Interviewer: The target is a signal-transduction protein from Archaeoglobi containing cAMP-binding and CBS domains, possibly just one domain of it.

Target sequence: MPHNIPVKEIMTREVCTASLEDSLLNASRKMLECGVGSIVVLDNGNPVGIVTEKDILEKVVSRNKTPSEVLLKDIMTTPLIVINPMTSLREAAQIMLKKGIRRLPIVNENRLVGIITDNDILSVSLDLIESNEIKNYKMLLRESEYEDVRFGKCEKCGKFYDNLVEYNGLKLCEDCAELNEG

Starting nanobody, numbered sequentially along the chain: QVQLVESGGGLVQAGGSLRLSCAASGRTSSLGVMAWFRQAPGKEREFVAAVSFLGNTDYADSVKGRFTISRDNAKNTVFLQMNSLKPEDTAVYYCAADLAASIFPDADYYDYWGQGTQVTVSS

In silico complex, binder last:
């Protein structure tokens, strides 16, 4: 893993959710609208489970059940495995591997605040490798703890960097900051 | 990585009380869940209680009402207040922890373990 960065720095904050009493039909439509392969199930605002494409296949489609007659509470994966926002990317990846899961909801004070996937971790790692190969490698070899680096998402190009600069109130990567000169 | 160190065990008469502590070191962020398990001679390790970073708790039926688990998230320390102790509570008590915040009573769920502290309850 390239960094001990907390998941809160890269997590998806707009989590696709549904309630216990929602039908699978409605939840499936919402999953398509959100563009996701899973949906987090809430009970009065509290995350209690998750419904995945695998759950739908195994518990509904292969059982010849009608989606409009299936409630999420009856097919969701529970108990839900969650992490706190300060969990590092490395730790999140270790949890996914050991527990055999690909998605981790992130909870703060009993509230769902985000979700992170194995693909999210891979995407950030790839961006950092491509943009900061020597610097990132040296930091990993010399430091075992996260340093005070300006990590984040460039507000212009949308990729993750560990060397953001502030330019006219925007957090930009070096390349985007240079393009704004003139 | 993470080291768990238990303290507070010992010998106590039935009806008495003990308070166990477990401190975690070697980690800069809070552990997701911290738990206590116990193992009596000749028996399998069994779940006692757990508390998540979020404040959720769970207890084995055999200790409900008598034991109280709590944690200090800032210090990554978990406590087990054991009241109204019975001879059947005699065991080695192990501190366990995991990075995920979910509570599971299965010992195989937890990645980190202490070496244990002996609790002996005399009749």
């Amino acid at each position: 893993m390239p960094h001990n960065i907390p998941v809160k720095e890269i997590m998806t904050r707009e989590v696709c959710t549904a309630s216990l009493e929602d039908s699978l039909l409605n939840a499936s439509r919402k999953m398509l609208e959100c563009g996701v392969g899973s949906i987090v199930v809430l009970d009065n605002g509290n995350p209690v489970g998750i419904v995945t494409e695998k759950d739908i296949l195994e518990k509904v489609v292969s059982r010849n059940k009608t989606p409009s007659e299936v409630l999420l509470k009856d097919i969701m994966t529970t108990p839900l495995i969650v992490i706190n926002p300060m969990t590092s990317l490395r730790e999140a990846a270790q949890i996914m591997l050991k527990k055999g899961i690909r998605r981790l909801p992130i909870v703060n004070e009993n509230r769902l605040v985000g979700i992170i996937t194995d693909n999210d971790i891979l995407s950030v790692s790839l961006d950092l490798i491509e943009s900061n190969e020597i610097k990132n490698y040296k930091m990993l070899l010399r430091e075992s703890e996260y340093e005070d680096v300006r990590f984040g998402k460039c507000e212009k190009c949308g990729k993750f960097y560990d060397n953001l600069v502030e330019y006219n109130g925007l957090k930009l990567c070096e390349d985007c900051a240079e393009l704004n000169e003139g | 990585q993470v080291q768990l160190v238990e303290s507070g065990g010992g010998l106590v008469q039935a009806g008495g009380s003990l308070r166990l502590s477990c401190a975690a070191s070697g980690r800069t962020s809070s552990l997701g869940v911290m738990a206590w398990f116990r193992q009596a001679p000749g028996k399998e390790r069994e779940f006692v209680a757990a508390v998540s970073f979020l404040g959720n708790t769970d207890y084995a039926d055999s200790v409900k009402g008598r034991f109280t688990i709590s944690r200090d998230n800032a210090k990554n320390t978990v406590f087990l207040q054991m009241n109204s102790l019975k001879p059947e509570d005699t065991a080695v008590y192990y501190c366990a922890a995991d990075l995920a915040a979910s509570i599971f009573p299965d010992a195989d769920y937890y990645d980190y373990w202490g070496q244990g502290t002996q609790v002996t309850v005399s009749s």

Designer: All structures and outcomes here are computed predictions, not measurements.

Interviewer: The binder's F53, in CDR2, rests against the target's N84. Is F53->V a gain-of-affinity substitution?

Designer: Yes, predicted affinity improves. Valine keeps the N84 contact, so a small side chain seems to be enough there. A salt bridge between the binder's D111 and the target's K98 disappears, and the contacts don't explain the gain. This mutant becomes the reference.

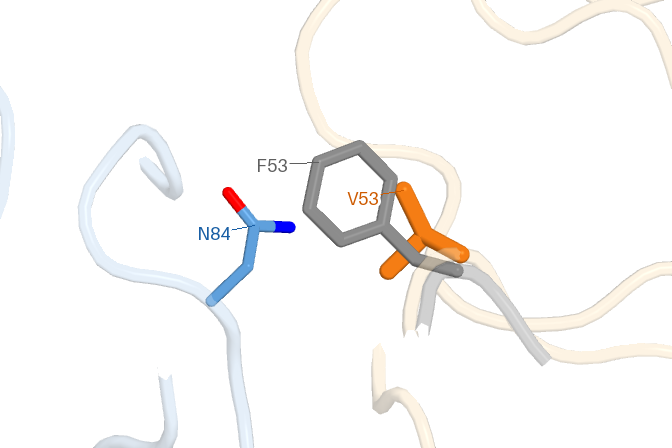
F53->V beside the target's N84, with the old side chain gray, the new one orange and target residues blue. In every panel, a dashed line is a polar contact in that particular model; the description keeps to bonds found in a majority of the models.

Interviewer: In CDR3, A100 touches the target's I95. Assume A100->Q were introduced. Is binding predicted to drop?

Designer: Yes, it's predicted to drop. Glutamine reaches the target's I81 as well as I95, but a polar amide between two isoleucines probably gives up water without finding a hydrogen-bond partner.

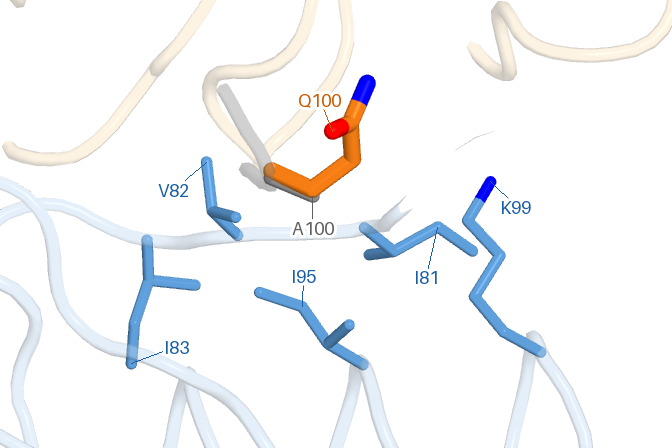
A100->Q with the target's I81, V82, I83, I95 and K99.

Interviewer: Also in CDR3, L99 lies against the target's E91 and I95, and F104 against its P79 and I81. Does L99->W + F104->S reduce affinity?

Designer: Yes, predicted affinity falls sharply, and the binder has no reliable placement. Tryptophan may crowd the target's helix, while serine removes a hydrophobic contact. Either could be responsible.

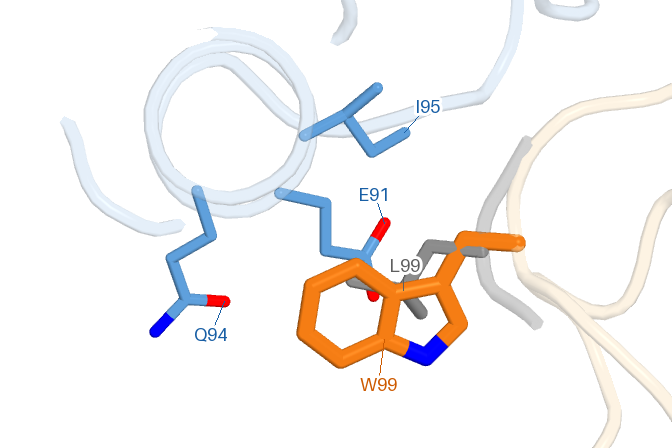
L99->W with the target's E91, Q94 and I95.

Interviewer: In the reference, R27 of CDR1 hydrogen-bonds to the target's N4. Real talk, is R27->F bad news for binding?

Designer: No, the prediction is neutral. Phenylalanine makes no lasting contact with the target, which suggests that the arginine's hydrogen bond is worth little. The reference keeps R27.

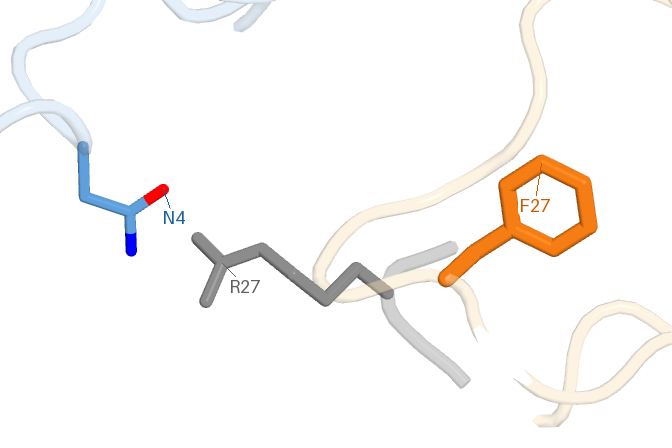
R27->F near the target's N4.

Interviewer: N56 in CDR2 only grazes the target's N110, and L99 sits against its E91 and I95. True or false: N56->S + L99->D would cost some binding.

Designer: True, the predicted loss is large, and the complex becomes uncertain. Aspartate would put a negative charge beside E91 and remove hydrophobic cover from I95. That seems the likelier cause, though the two substitutions aren't separated.

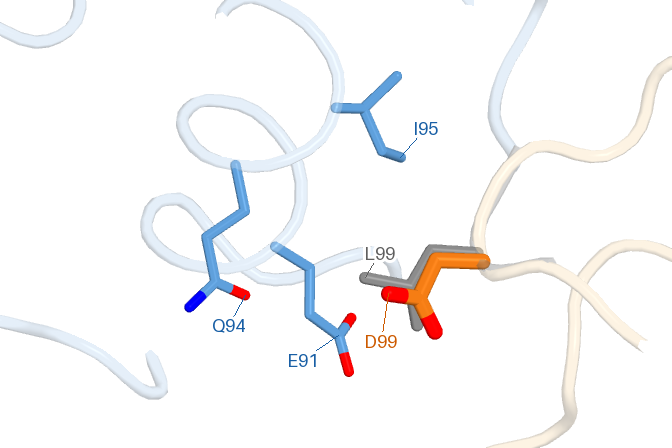
L99->D with the target's E91, Q94 and I95.

Interviewer: S30 in CDR1 hydrogen-bonds to the target's E91, and F104 covers its P79 and I81. Suppose someone swapped in S30->L + F104->Y. Would that be an upgrade?

Designer: No, a predicted downgrade. Tyrosine keeps both contacts and adds a hydrogen bond to the P79 backbone, and the binder's D111 regains its salt bridge with the target's K98. Leucine, however, makes no steady contact. Losing the serine's bond may outweigh the additions, or the tyrosine may itself fit less well.

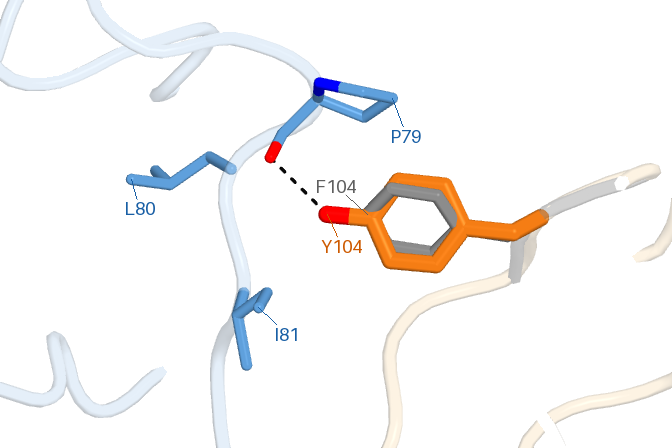
F104->Y with the target's P79, L80 and I81, the old binder laid onto the new pose.

Interviewer: In CDR3, D98 forms a salt bridge with the target's K99. Y109 touches the target's I81 and K99, with a backbone hydrogen bond to that lysine. Is D98->N + Y109->H a gain-of-affinity substitution pair?

Designer: No, it greatly reduces predicted affinity, leaving no trustworthy binding geometry. Asparagine lacks the charge, and histidine is smaller and less hydrophobic than tyrosine, so the grip around K99 may weaken from both sides.

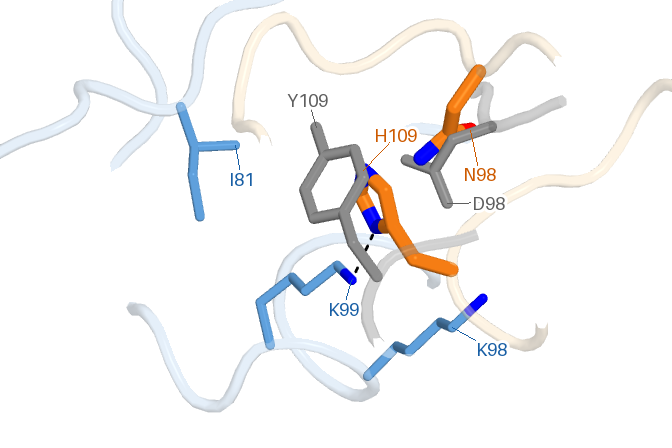
D98->N + Y109->H with the target's I81, K98 and K99.

Interviewer: L54 in CDR2 leans on the target's V107, and L99 on its E91 and I95. Assume L54->V + L99->D were introduced. Is binding predicted to drop?

Designer: Yes, steeply, and the binder finds no settled position. Valine may fall short of V107, but both mutants carrying L99->D fare this way, which casts suspicion on the aspartate.

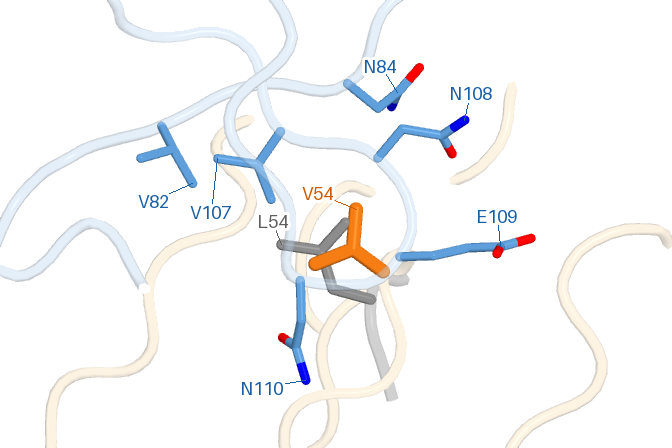
L54->V with the target's V82, N84, V107, N108, E109 and N110.

Interviewer: Take Y109 alone, with its contacts to the target's I81 and K99. Does Y109->E reduce affinity?

Designer: Yes, modelled affinity decreases greatly, and the docking becomes unreliable. Glutamate could in principle pair with the lysine, but it can't replace a broad ring against I81. The site appears to need that surface more than another charge.

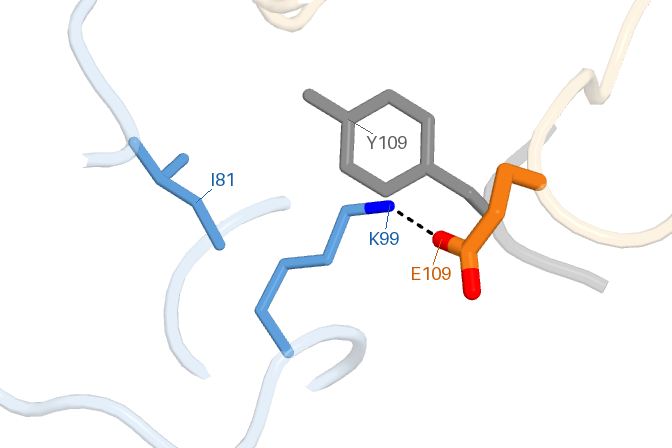
Y109->E with the target's I81 and K99.

Interviewer: And L99 alone, against the target's E91 and I95: is L99->N bad news for binding?

Designer: Yes, predicted binding suffers badly, with no dependable arrangement of the two proteins. Asparagine is uncharged and close to leucine in size, so the leucine's hydrophobic character is probably what matters.

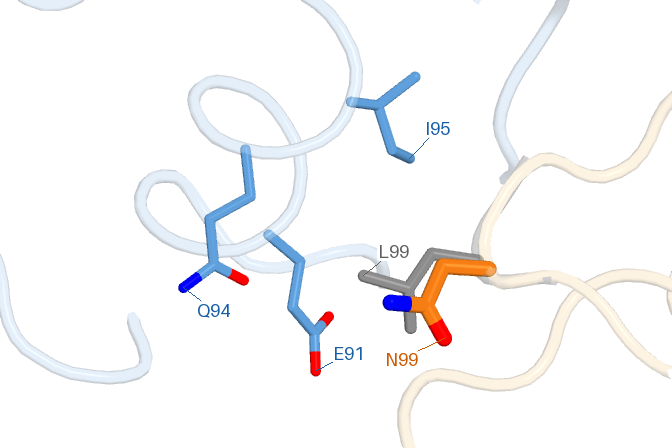
L99->N with the target's E91, Q94 and I95.

Interviewer: F104 touches the target's P79 and I81. True or false: F104->I would cost some binding.

Designer: False, it's predicted to gain binding, and this mutant becomes the reference. Isoleucine keeps P79 and lets go of I81. A compact hydrophobic side chain may sit more comfortably against the proline, though the contacts alone don't account for the improvement.

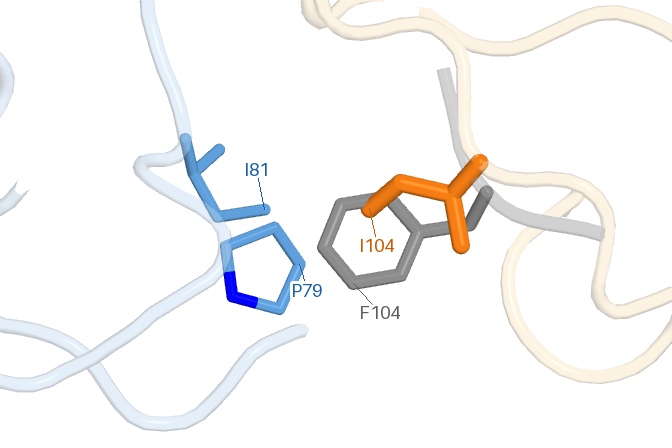
F104->I with the target's P79 and I81.

Interviewer: D98 still pairs with the target's K99, and Y109 still meets its I81 and K99. Would swapping in D98->G + Y109->S be an upgrade?

Designer: No, a large predicted downgrade, without a credible bound position. The pair removes both the charge and the ring, and glycine may loosen the loop too. I can't apportion the loss between them.

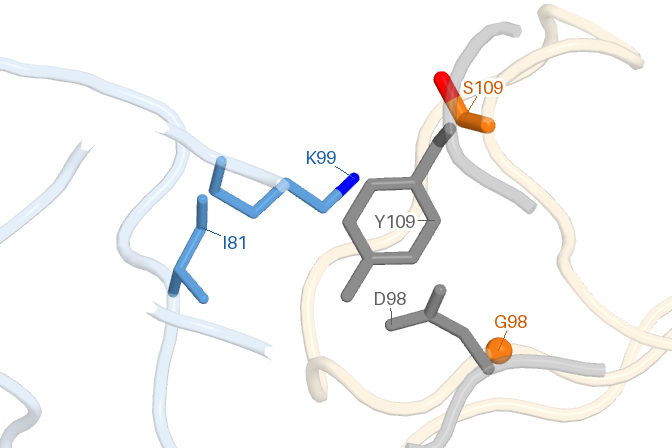
D98->G + Y109->S with the target's I81 and K99.

Interviewer: In the current reference, R27 lies near the target's R90, another positive charge, and A100 touches its I95. Is R27->H + A100->M a gain-of-affinity substitution pair?

Designer: Yes, computed affinity improves, and this is the new reference. Histidine has no steady target contact and may relieve the repulsion. Methionine trades I95 for the target's I81 and K99, offering length without the polar tip that glutamine brings. Both explanations are plausible, and neither is isolated.

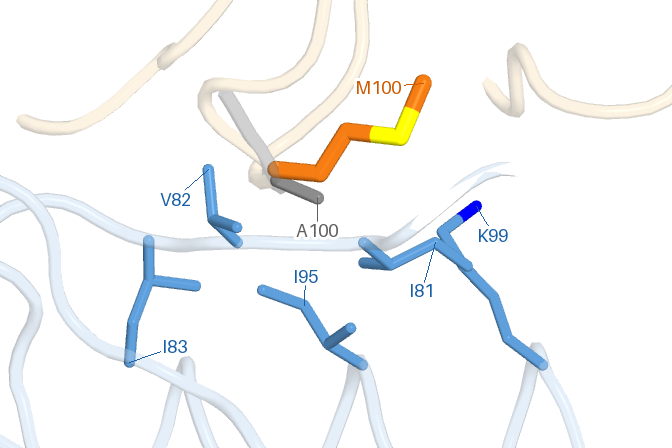
A100->M with the target's I81, V82, I83, I95 and K99.

Interviewer: A101 in CDR3 makes a backbone-to-backbone hydrogen bond with the target's V82 and touches V82 and I83. With A101->L, is binding predicted to drop?

Designer: Yes, it's predicted to drop. Leucine keeps those contacts and reaches the target's N84 and V107, but the binder's V53 loses N84, and its L54 loses both. The larger side chain seems to push CDR2 off its own footing.

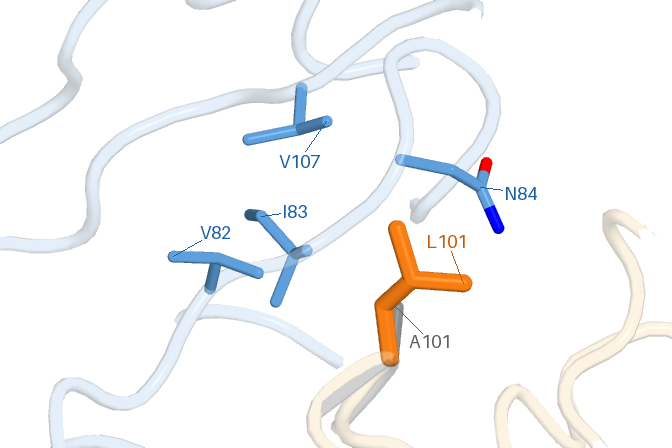
A101->L with the target's V82, I83, N84 and V107.

Interviewer: L99 now contacts the target's E91, Q94 and I95, while Y109 contacts its P79 and I81 and keeps the backbone bond to K99. Does L99->F + Y109->D reduce affinity?

Designer: Yes, predicted affinity plunges, and no placement is convincing. Aspartate may fail much as glutamate does at 109, so this doesn't tell us whether phenylalanine alone could fit at 99.

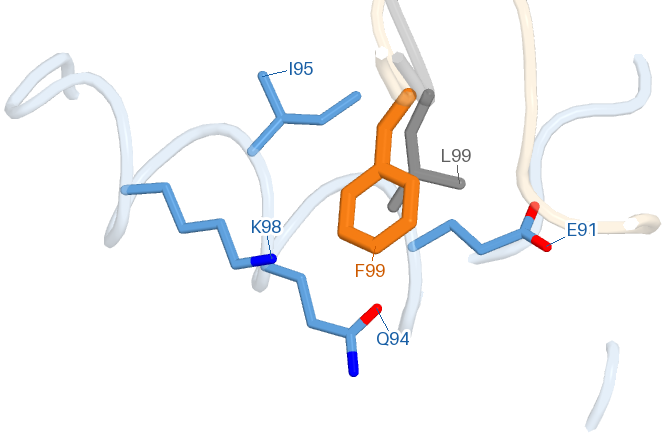
L99->F with the target's E91, Q94, I95 and K98.

Interviewer: S29 in CDR1 just brushes the target's E91, and D111 in CDR3 only skims its K98 and K99. Is S29->R + D111->W bad news for binding?

Designer: Yes, predicted binding suffers heavily, and the binder's position becomes doubtful. Such light contacts don't explain so large a loss. Added bulk, a changed loop shape or the loss of negative charge near the lysines could each contribute.

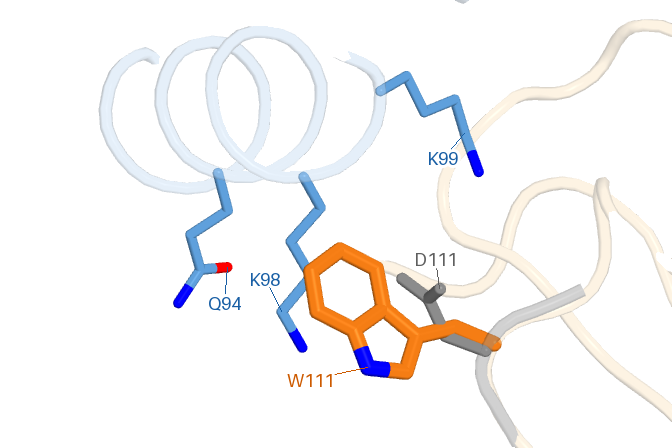
D111->W with the target's Q94, K98 and K99, the mutant laid onto the earlier design's pose.

Interviewer: Which design comes out best overall?

Designer: The one carrying F53->V + F104->I + R27->H + A100->M. It is predicted to bind far better than the start, with a confidently modelled interface.

Its sequence: QVQLVESGGGLVQAGGSLRLSCAASGHTSSLGVMAWFRQAPGKEREFVAAVSVLGNTDYADSVKGRFTISRDNAKNTVFLQMNSLKPEDTAVYYCAADLMASIIPDADYYDYWGQGTQVTVSS

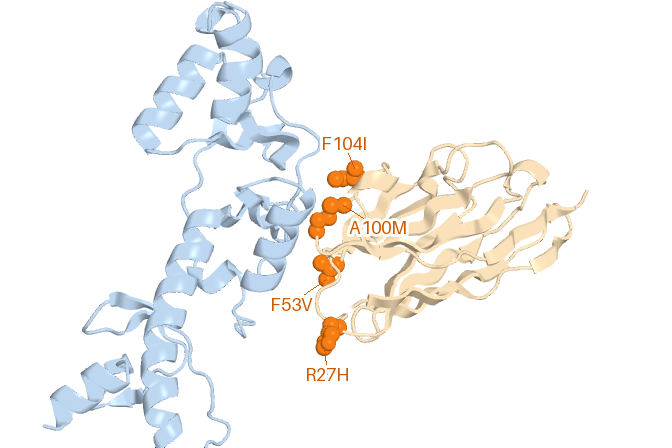
The whole final complex, with the target pale blue, the binder pale orange and side chains that differ from the start as orange spheres.

Interviewer: What does this target want from a binder?

Designer: The predictions favor an interface carried by CDR3, spanning the target's P79 to I83 loop and its E91 to K99 helical face. On the binder, they favor leucine at 99 against the helix and tyrosine at 109 over the target's P79 and I81. A small A101 and S102 hydrogen-bond to the target loop's backbone. Isoleucine suits 104, and methionine fits at 100, though it only appears with a second substitution.

Around that core, the favored design keeps D98 paired with the target's K99, S30 bonded to its E91, and V53 and L54 against its N84, with L54 also reaching V107. Position 27 seems to need no contact.

The predictions argue against polar replacements at the binder's 99 and 100, acids at 109, and bulk at 101 that displaces CDR2. Extra contacts can come with weaker predicted binding, so check what each one costs its neighbors.